# Editing a minibinder against RecX

An arginine-rich surface is an awkward thing to bind. Its side chains are long, mobile and well hydrated, so a partner has to pay for both displacing their water and holding them still. That is the problem at this largely helical site on the regulatory protein RecX from Acidobacteriota.

Target sequence: MDKPSRRPSDPLQAALGMLARRPYSVAEMRRALERKFGGGAPVRAAVARLRELGYLDDKKFAALYASSLARNRAFGRHRIRRELKAKLVDYKYIEPALGQAFEEVDERELLERALAKKIKTLRRPVTPARIYSLCQSLMRQGFRSDDIMKAVRSRPELKPGAEEVDPEALDEDKE

Starting minibinder, 77 residues: NEEDKKFADYAEKKQKEYVKKGVMTKKEIDKFLIPLDNFKDLVQDPDNDSEEDKELIKKLKKELEKLIKKFNKKLAQ

Predicted complex (target, then binder):
């Protein structure tokens, strides 16, 4: 045979290739394989085998993903928690992963760097509405509203508008 | 996406026009700028691709369209 035949690769081989590029949660891998190969016994068997061999491990996944999000995306704790929940990681792995990620990455420093970056592109004039929008952006990035307000109010260049922003209004957008 | 970025630019131009033409109160300026700034923040970063982000982008675009319609009507008066 002069040319490779066209046949589907099996789910296990596909998953190993995917895992070579990055880690996956069990649920994320299952969904990806189901999309490629359909639901059924071959995908279930591949996932079970990958768990048995240690290639899928939600405890390890949570720790690695949280660290990556904190270090490379500069996400705060609340955003990382949401990202892990979206990967269907068991709650018992989420909080330890957050703690571990922020042992090496200072969340307060991430907030200050994110705030400095937002200030550089902040439109003039600096009004309470623009400060409110800046705070909402930092909340989407995962920082606590109390920490955000403290950081924003400590900046003299923001002070007139920042003092008029209602912290309770920011908490109402939290879900 | 590119269409949402173009809409952000369009909405910003309209807001500046409304202020220049004197059809916005200070309170109305704030009510326009908050959804505008959040919309721009969301659409600038392609990593804002979660379902939550997509729903918020849609909601903010709809809100801005309503505001633009309102102030276009004021300009016609």
């Amino acid at each position: 045979m002069d040319k490779p035949s066209r046949r589907p690769s099996d789910p296990l081989q596909a998953a190993l290739g995917m895992l070579a590029r990055r880690p996956y949660s069990v649920a994320e891998m299952r969904r990806a394989l189901e999309r490629k190969f359909g639901g059924g016994a071959p995908v279930r068997a591949a996932v079970a085998r990958l768990r048995e061999l240690g290639y899928l491990d939600d405890k390890k996944f949570a720790a690695l993903y949280a660290s990556s999000l904190a270090r490379n995306r500069a996400f705060g704790r609340h955003r990382i928690r949401r990202e892990l929940k979206a990967k269907l990681v068991d709650y018992k792995y989420i909080e330890p992963a957050l703690g571990q990620a922020f042992e090496e990455v200072d969340e307060r420093e991430l907030l200050e760097r994110a705030l400095a970056k937002k200030i550089k592109t902040l439109r003039r004039p600096v009004t309470p509405a623009r400060i409110y929008s800046l705070c909402q952006s930092l909340m989407r990035q995962g920082f606590r509203s109390d920490d955000i307000m403290k950081a924003v109010r400590s900046r003299p260049e923001l002070k007139p508008g920042a003092e008029e922003v209602d912290p309770e209004a920011l908490d109402e957008d939290k879900e | 996406n590119e269409e949402d970025k173009k809409f952000a630019d369009y909405a910003e131009k309209k807001q500046k026009e409304y202020v220049k033409k004197g059809v916005m109160t200070k309170k109305e300026i704030d009510k326009f700028l908050i959804p505008l700034d959040n919309f721009k923040d969301l659409v600038q970063d392609p990593d804002n691709d979660s379902e939550e982000d997509k729903e918020l982008i849609k909601k903010l675009k709809k809100e801005l369209e309503k505001l633009i319609k309102k102030f276009n009507k004021k300009l016609a008066q």

All structures and outcomes here are model predictions, untested by experiment. Each candidate is made from the best design so far, the baseline, and compared with it. Edited residues always belong to the binder, which initially cannot be placed on RecX with confidence.

## E12N/E52G

Relative to the baseline, E12N/E52G is likely to be detrimental to predicted binding. It removes acids from helices 1 and 3, but neither design docks reliably, so contacts cannot explain the result. The starting design stays.

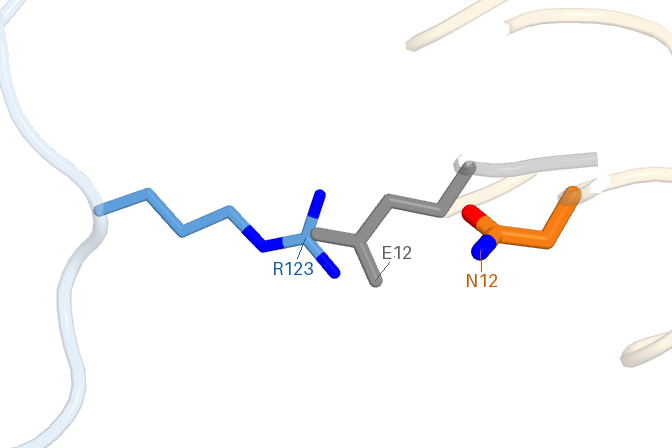
E12N with target R123; close-ups show old side chains in gray, new ones in orange and target residues in blue. The close-ups each come from a single predicted structure, whose polar contacts are dashed; the text counts only contacts that most of the models share.

## N38I/K40Q

It seems from the prediction that N38I/K40Q binds less strongly than the baseline, and it is dropped. Helix 2 trades an amide for a branched hydrocarbon and loses a positive charge. There is still no trustworthy pose to interpret.

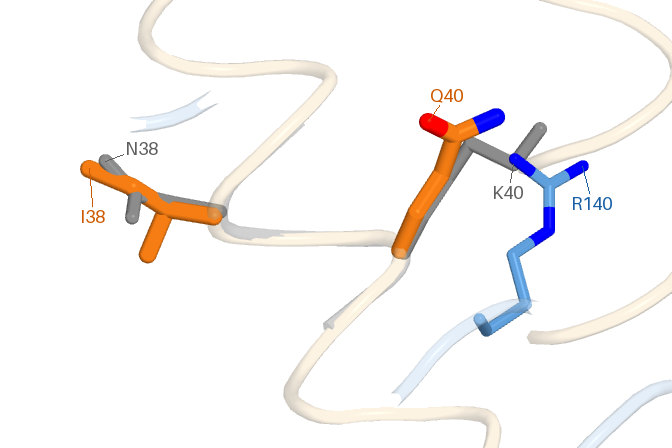
N38I/K40Q with target R140, the old binder superimposed on the new pose.

## D41E

For D41E, the computed verdict is roughly neutral for binding. This helix 2 acid grows by a methylene and keeps its charge. With docking uncertain before and after, that says little about the preferred length, and D41 stays.

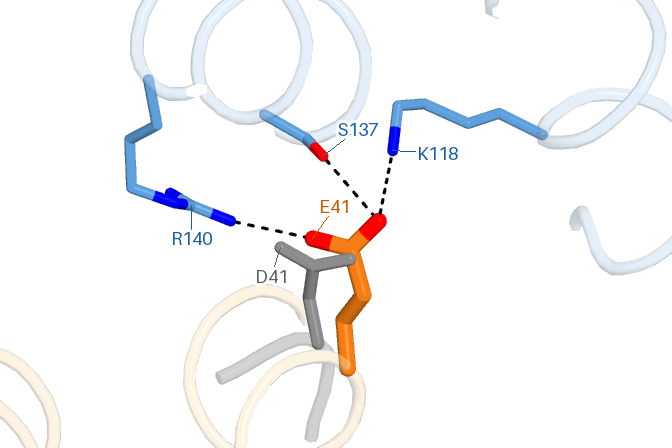
D41E with target K118, S137 and R140.

## Q15E

If I had to sum up the prediction for Q15E, it would be far better. The binder now takes a definite pose, with E15 on helix 1 forming a salt bridge to R123 in a target loop. Glutamate is nearly the same shape as glutamine, so the charge is probably what anchors the helix against this basic surface. This becomes the baseline.

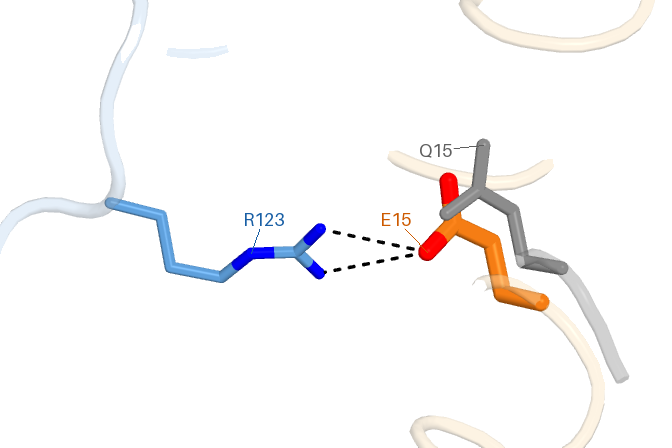
Q15E with target R123.

## E12M/D49S/E52R

With E12M/D49S/E52R, predicted binding appears greatly diminished. In the baseline, E12 on helix 1, D49 in a loop and E52 on helix 3 pair with target R123, R73 and R82, respectively. Neutralizing the first two and reversing the third presumably spoils the charge complementarity, and the pose becomes uncertain. No single edit can be blamed, and none is kept.

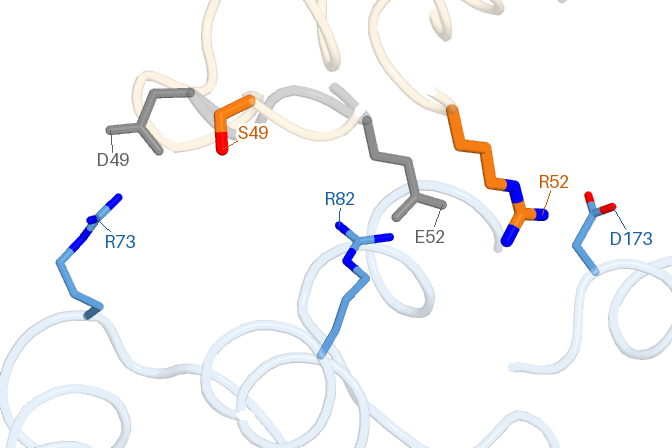
E52R and D49S with target R73, R82 and D173.

## D30L/N38H/L42K

D30L/N38H/L42K is expected to be highly detrimental to binding relative to the baseline. Along helix 2, D30 ordinarily rests against target A129, N38 hydrogen-bonds to target Q136 and R140, and L42 lies against that same arginine. The candidate loses its defined placement and is discarded. Lysine beside arginine could be repulsive, though that effect is not isolated here.

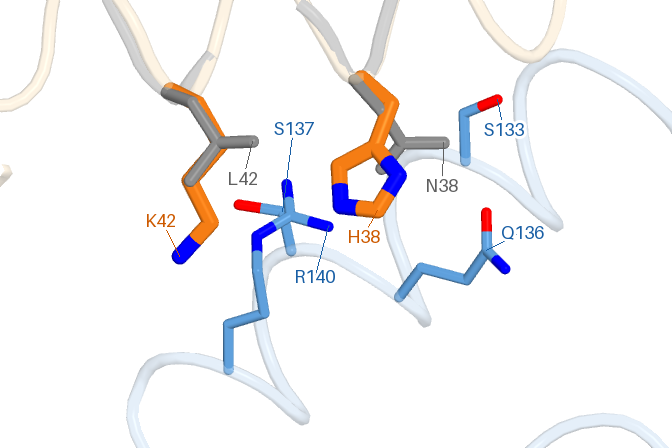
N38H and L42K with target S133, Q136, S137 and R140, the variant superimposed on the earlier pose.

## L33I

The L33I variant seems, in the model, to bind more strongly than the baseline. Either side chain on helix 2 sits against target R130, while elsewhere the salt bridge from E52 to target R82 disappears. Branching closer to the backbone may fit the arginine's aliphatic stem better, but the contacts do not really explain the gain. I33 is carried forward.

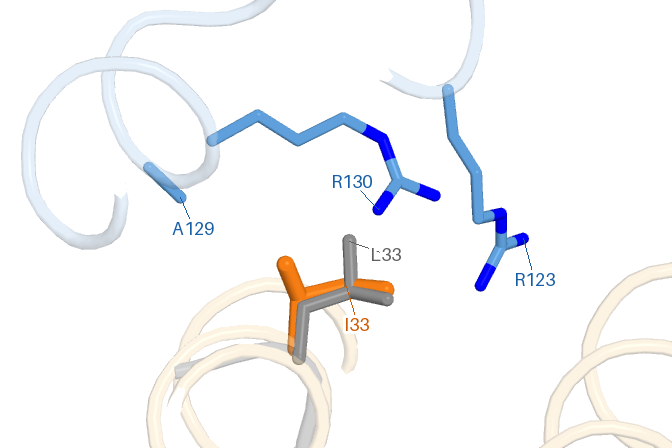
L33I with target R123, A129 and R130.

## N38D/L42W

The predicted verdict on N38D/L42W is strongly destabilizing for binding. The N38 hydrogen bonds to target Q136 and R140, and the L42 contact with that arginine, give way to an unreliable pose. An acid might look attractive here, but aspartate lacks the amide's hydrogen-bond donor, and tryptophan may be too bulky. Either could be responsible, and the baseline stands.

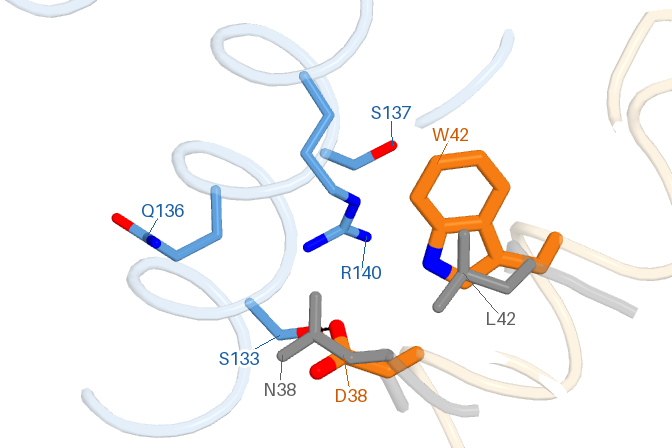
N38D/L42W with target S133, Q136, S137 and R140.

## D49E

In a word, the prediction for D49E is worse, and by a wide margin. The loop aspartate pairs with target R73, whereas glutamate finds no lasting partner. The D37 salt bridge to target R130 and the backbone hydrogen bond between D47 and target R73 also go. Since charge is unchanged, the loop probably depends on aspartate's shorter geometry. D49 stays.

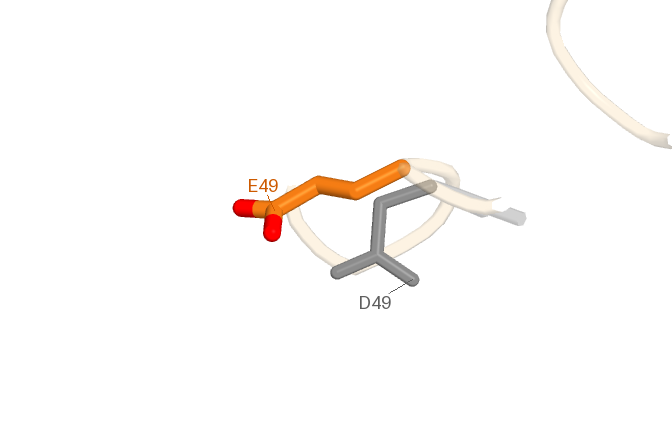
D49E, the old binder superimposed on the new pose, with no target residue near enough to draw.

## D37A/N48D/D49K

In the presence of D37A/N48D/D49K, modelled binding appears sharply reduced. In the baseline, D37 on helix 2 pairs with target R130 and contacts target S133, while in the loop N48 grazes target R79 and D49 pairs with target R73. The candidate has no dependable pose and is dropped. Removing one engaged acid and reversing another plausibly outweighs adding one at the margin.

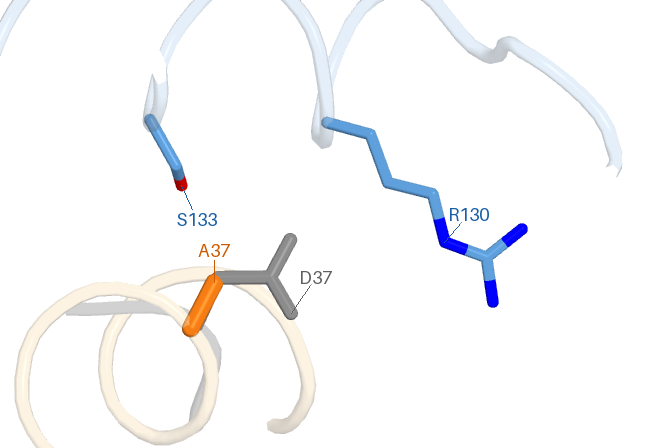
D37A with target R130 and S133.

## L42F

L42F is predicted to be very detrimental to binding compared with the baseline. Phenylalanine still lies against target R140, but D37 loses its salt bridge to target R130 while E52 regains target R82. The larger, rigid ring may shift helix 2, although these contacts hardly account for so large a drop. Leucine is retained.

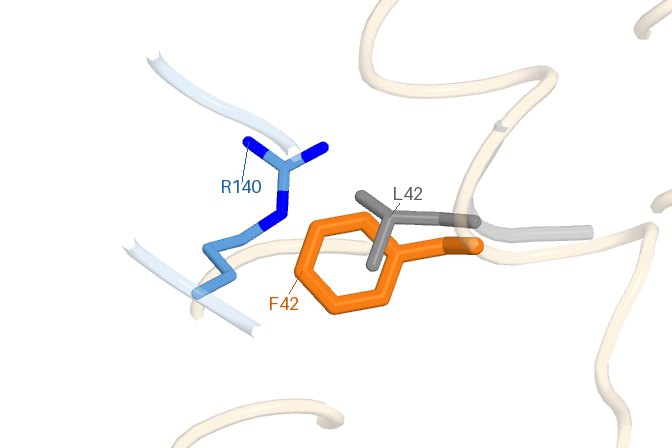
L42F with target R140.

## E12D/N38Y/D41N

It seems from the model that E12D/N38Y/D41N binds far less strongly than the baseline. It shortens an acid that reaches target R123 and puts a ring where N38 hydrogen-bonds to target Q136 and R140. It also neutralizes D41, which bridges target K118 and R140 and hydrogen-bonds to target S137. Any of these could explain why the docking becomes uncertain, and all are discarded.

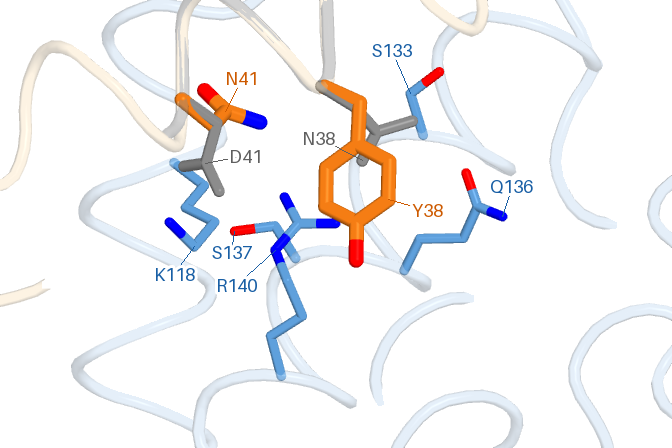
N38Y and D41N with target K118, S133, Q136, S137 and R140, the variant superimposed on the earlier pose.

## K16E/I57T

For K16E/I57T, the computed verdict is stabilizing for binding. On helix 1, a lysine that only brushes target R123 becomes a glutamate that pairs with it. Position 57 on helix 3 makes no persistent target contact either way. Meanwhile D49 comes near the like-charged target E83, and both the D37 bridge to target R130 and the D47 backbone bond to target R73 lapse. The charge reversal is the tempting explanation, but I57T may contribute. Both edits enter the baseline.

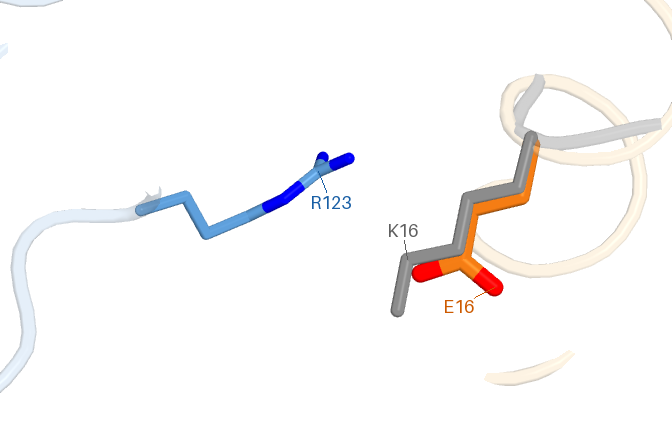
K16E with target R123.

## D30A/P35A/L36S

My one-word summary of the prediction for D30A/P35A/L36S is better. These helix 2 positions actually touch RecX less: A30 only skims target A129, where D30 packed, S36 gives up leucine's glancing contact with target R123, and position 35 remains unengaged. Elsewhere, E15 and D37 gain salt bridges to target R130, E12 loses its bridge to target R123, and binder K40 no longer sits near that arginine. Removing a proline might let the helix seat better, but the credit belongs to the group, which is carried forward.

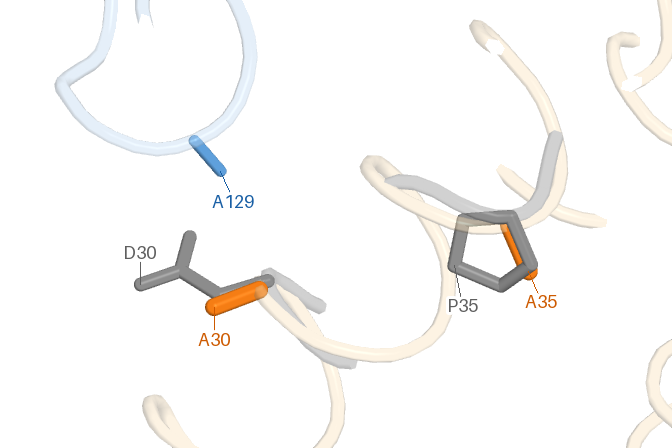
D30A and P35A with target A129.

## N38G

With N38G, predicted binding appears diminished. Asparagine nestles against target S133 and Q136 and hydrogen-bonds to target Q136 and R140, whereas glycine makes only marginal contact with target S133 and R140. The lost amide probably matters, and glycine may also loosen helix 2. N38 stays.

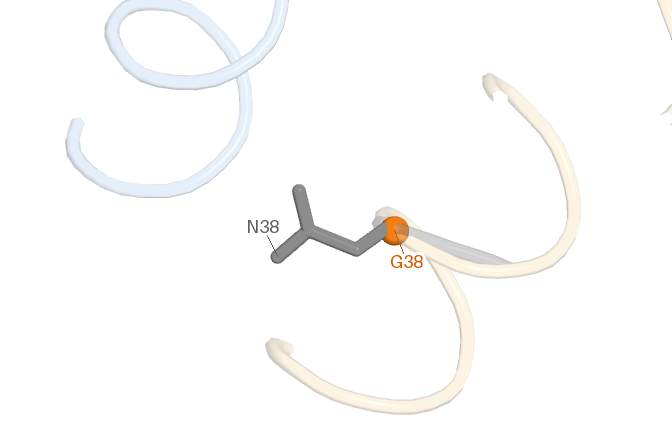
N38G, the old binder superimposed on the new pose, with no target residue near enough to draw.

## The resulting design

The best design carries Q15E/K16E/D30A/L33I/P35A/L36S/I57T. It has a confidently modelled interface and is predicted to bind far better than the start.

Final sequence: NEEDKKFADYAEKKEEEYVKKGVMTKKEIAKFIIASDNFKDLVQDPDNDSEEDKELTKKLKKELEKLIKKFNKKLAQ

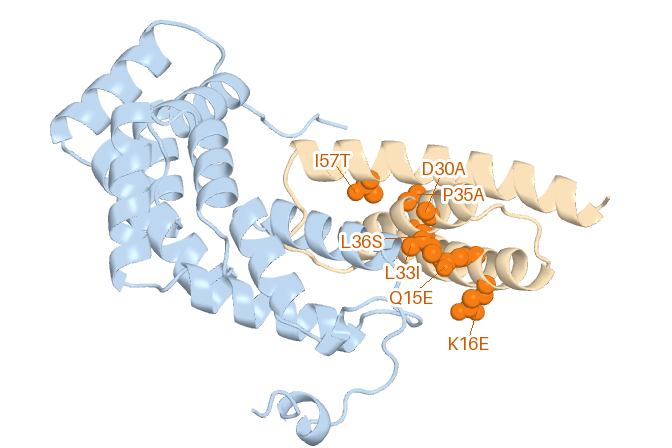
The final complex, with the target pale blue, the binder pale orange and side chains that differ from the start as orange spheres.

## What RecX wants from a binder

The predictions favor carboxylates positioned to meet particular basic residues. On helix 1, E15 and E16 pair with target R123 while E12 leans against it, and E15 also reaches target R130. Of these, only E15 has its benefit shown in isolation. Farther along the binder, loop residues D47 and D49 and helix 3 residue D53 gather around target R73 and R79.

On helix 2, the favored face mixes chemistries. D37 pairs with target R123 and R130, D41 pairs with target K118 and R140, and the neutral amide of N38 hydrogen-bonds to target Q136 and R140. Medium-sized aliphatic side chains flank them: I33 against target A129 and R130, I34 against target A129 and Y132, and L42 against target R140.

The predictions argue against lengthening D49, enlarging L42 to phenylalanine or stripping the side chain from N38. Combinations that neutralize or reverse salt-bridged acids also fare poorly. Negative charge appears to help only when it has the geometry to meet its partner.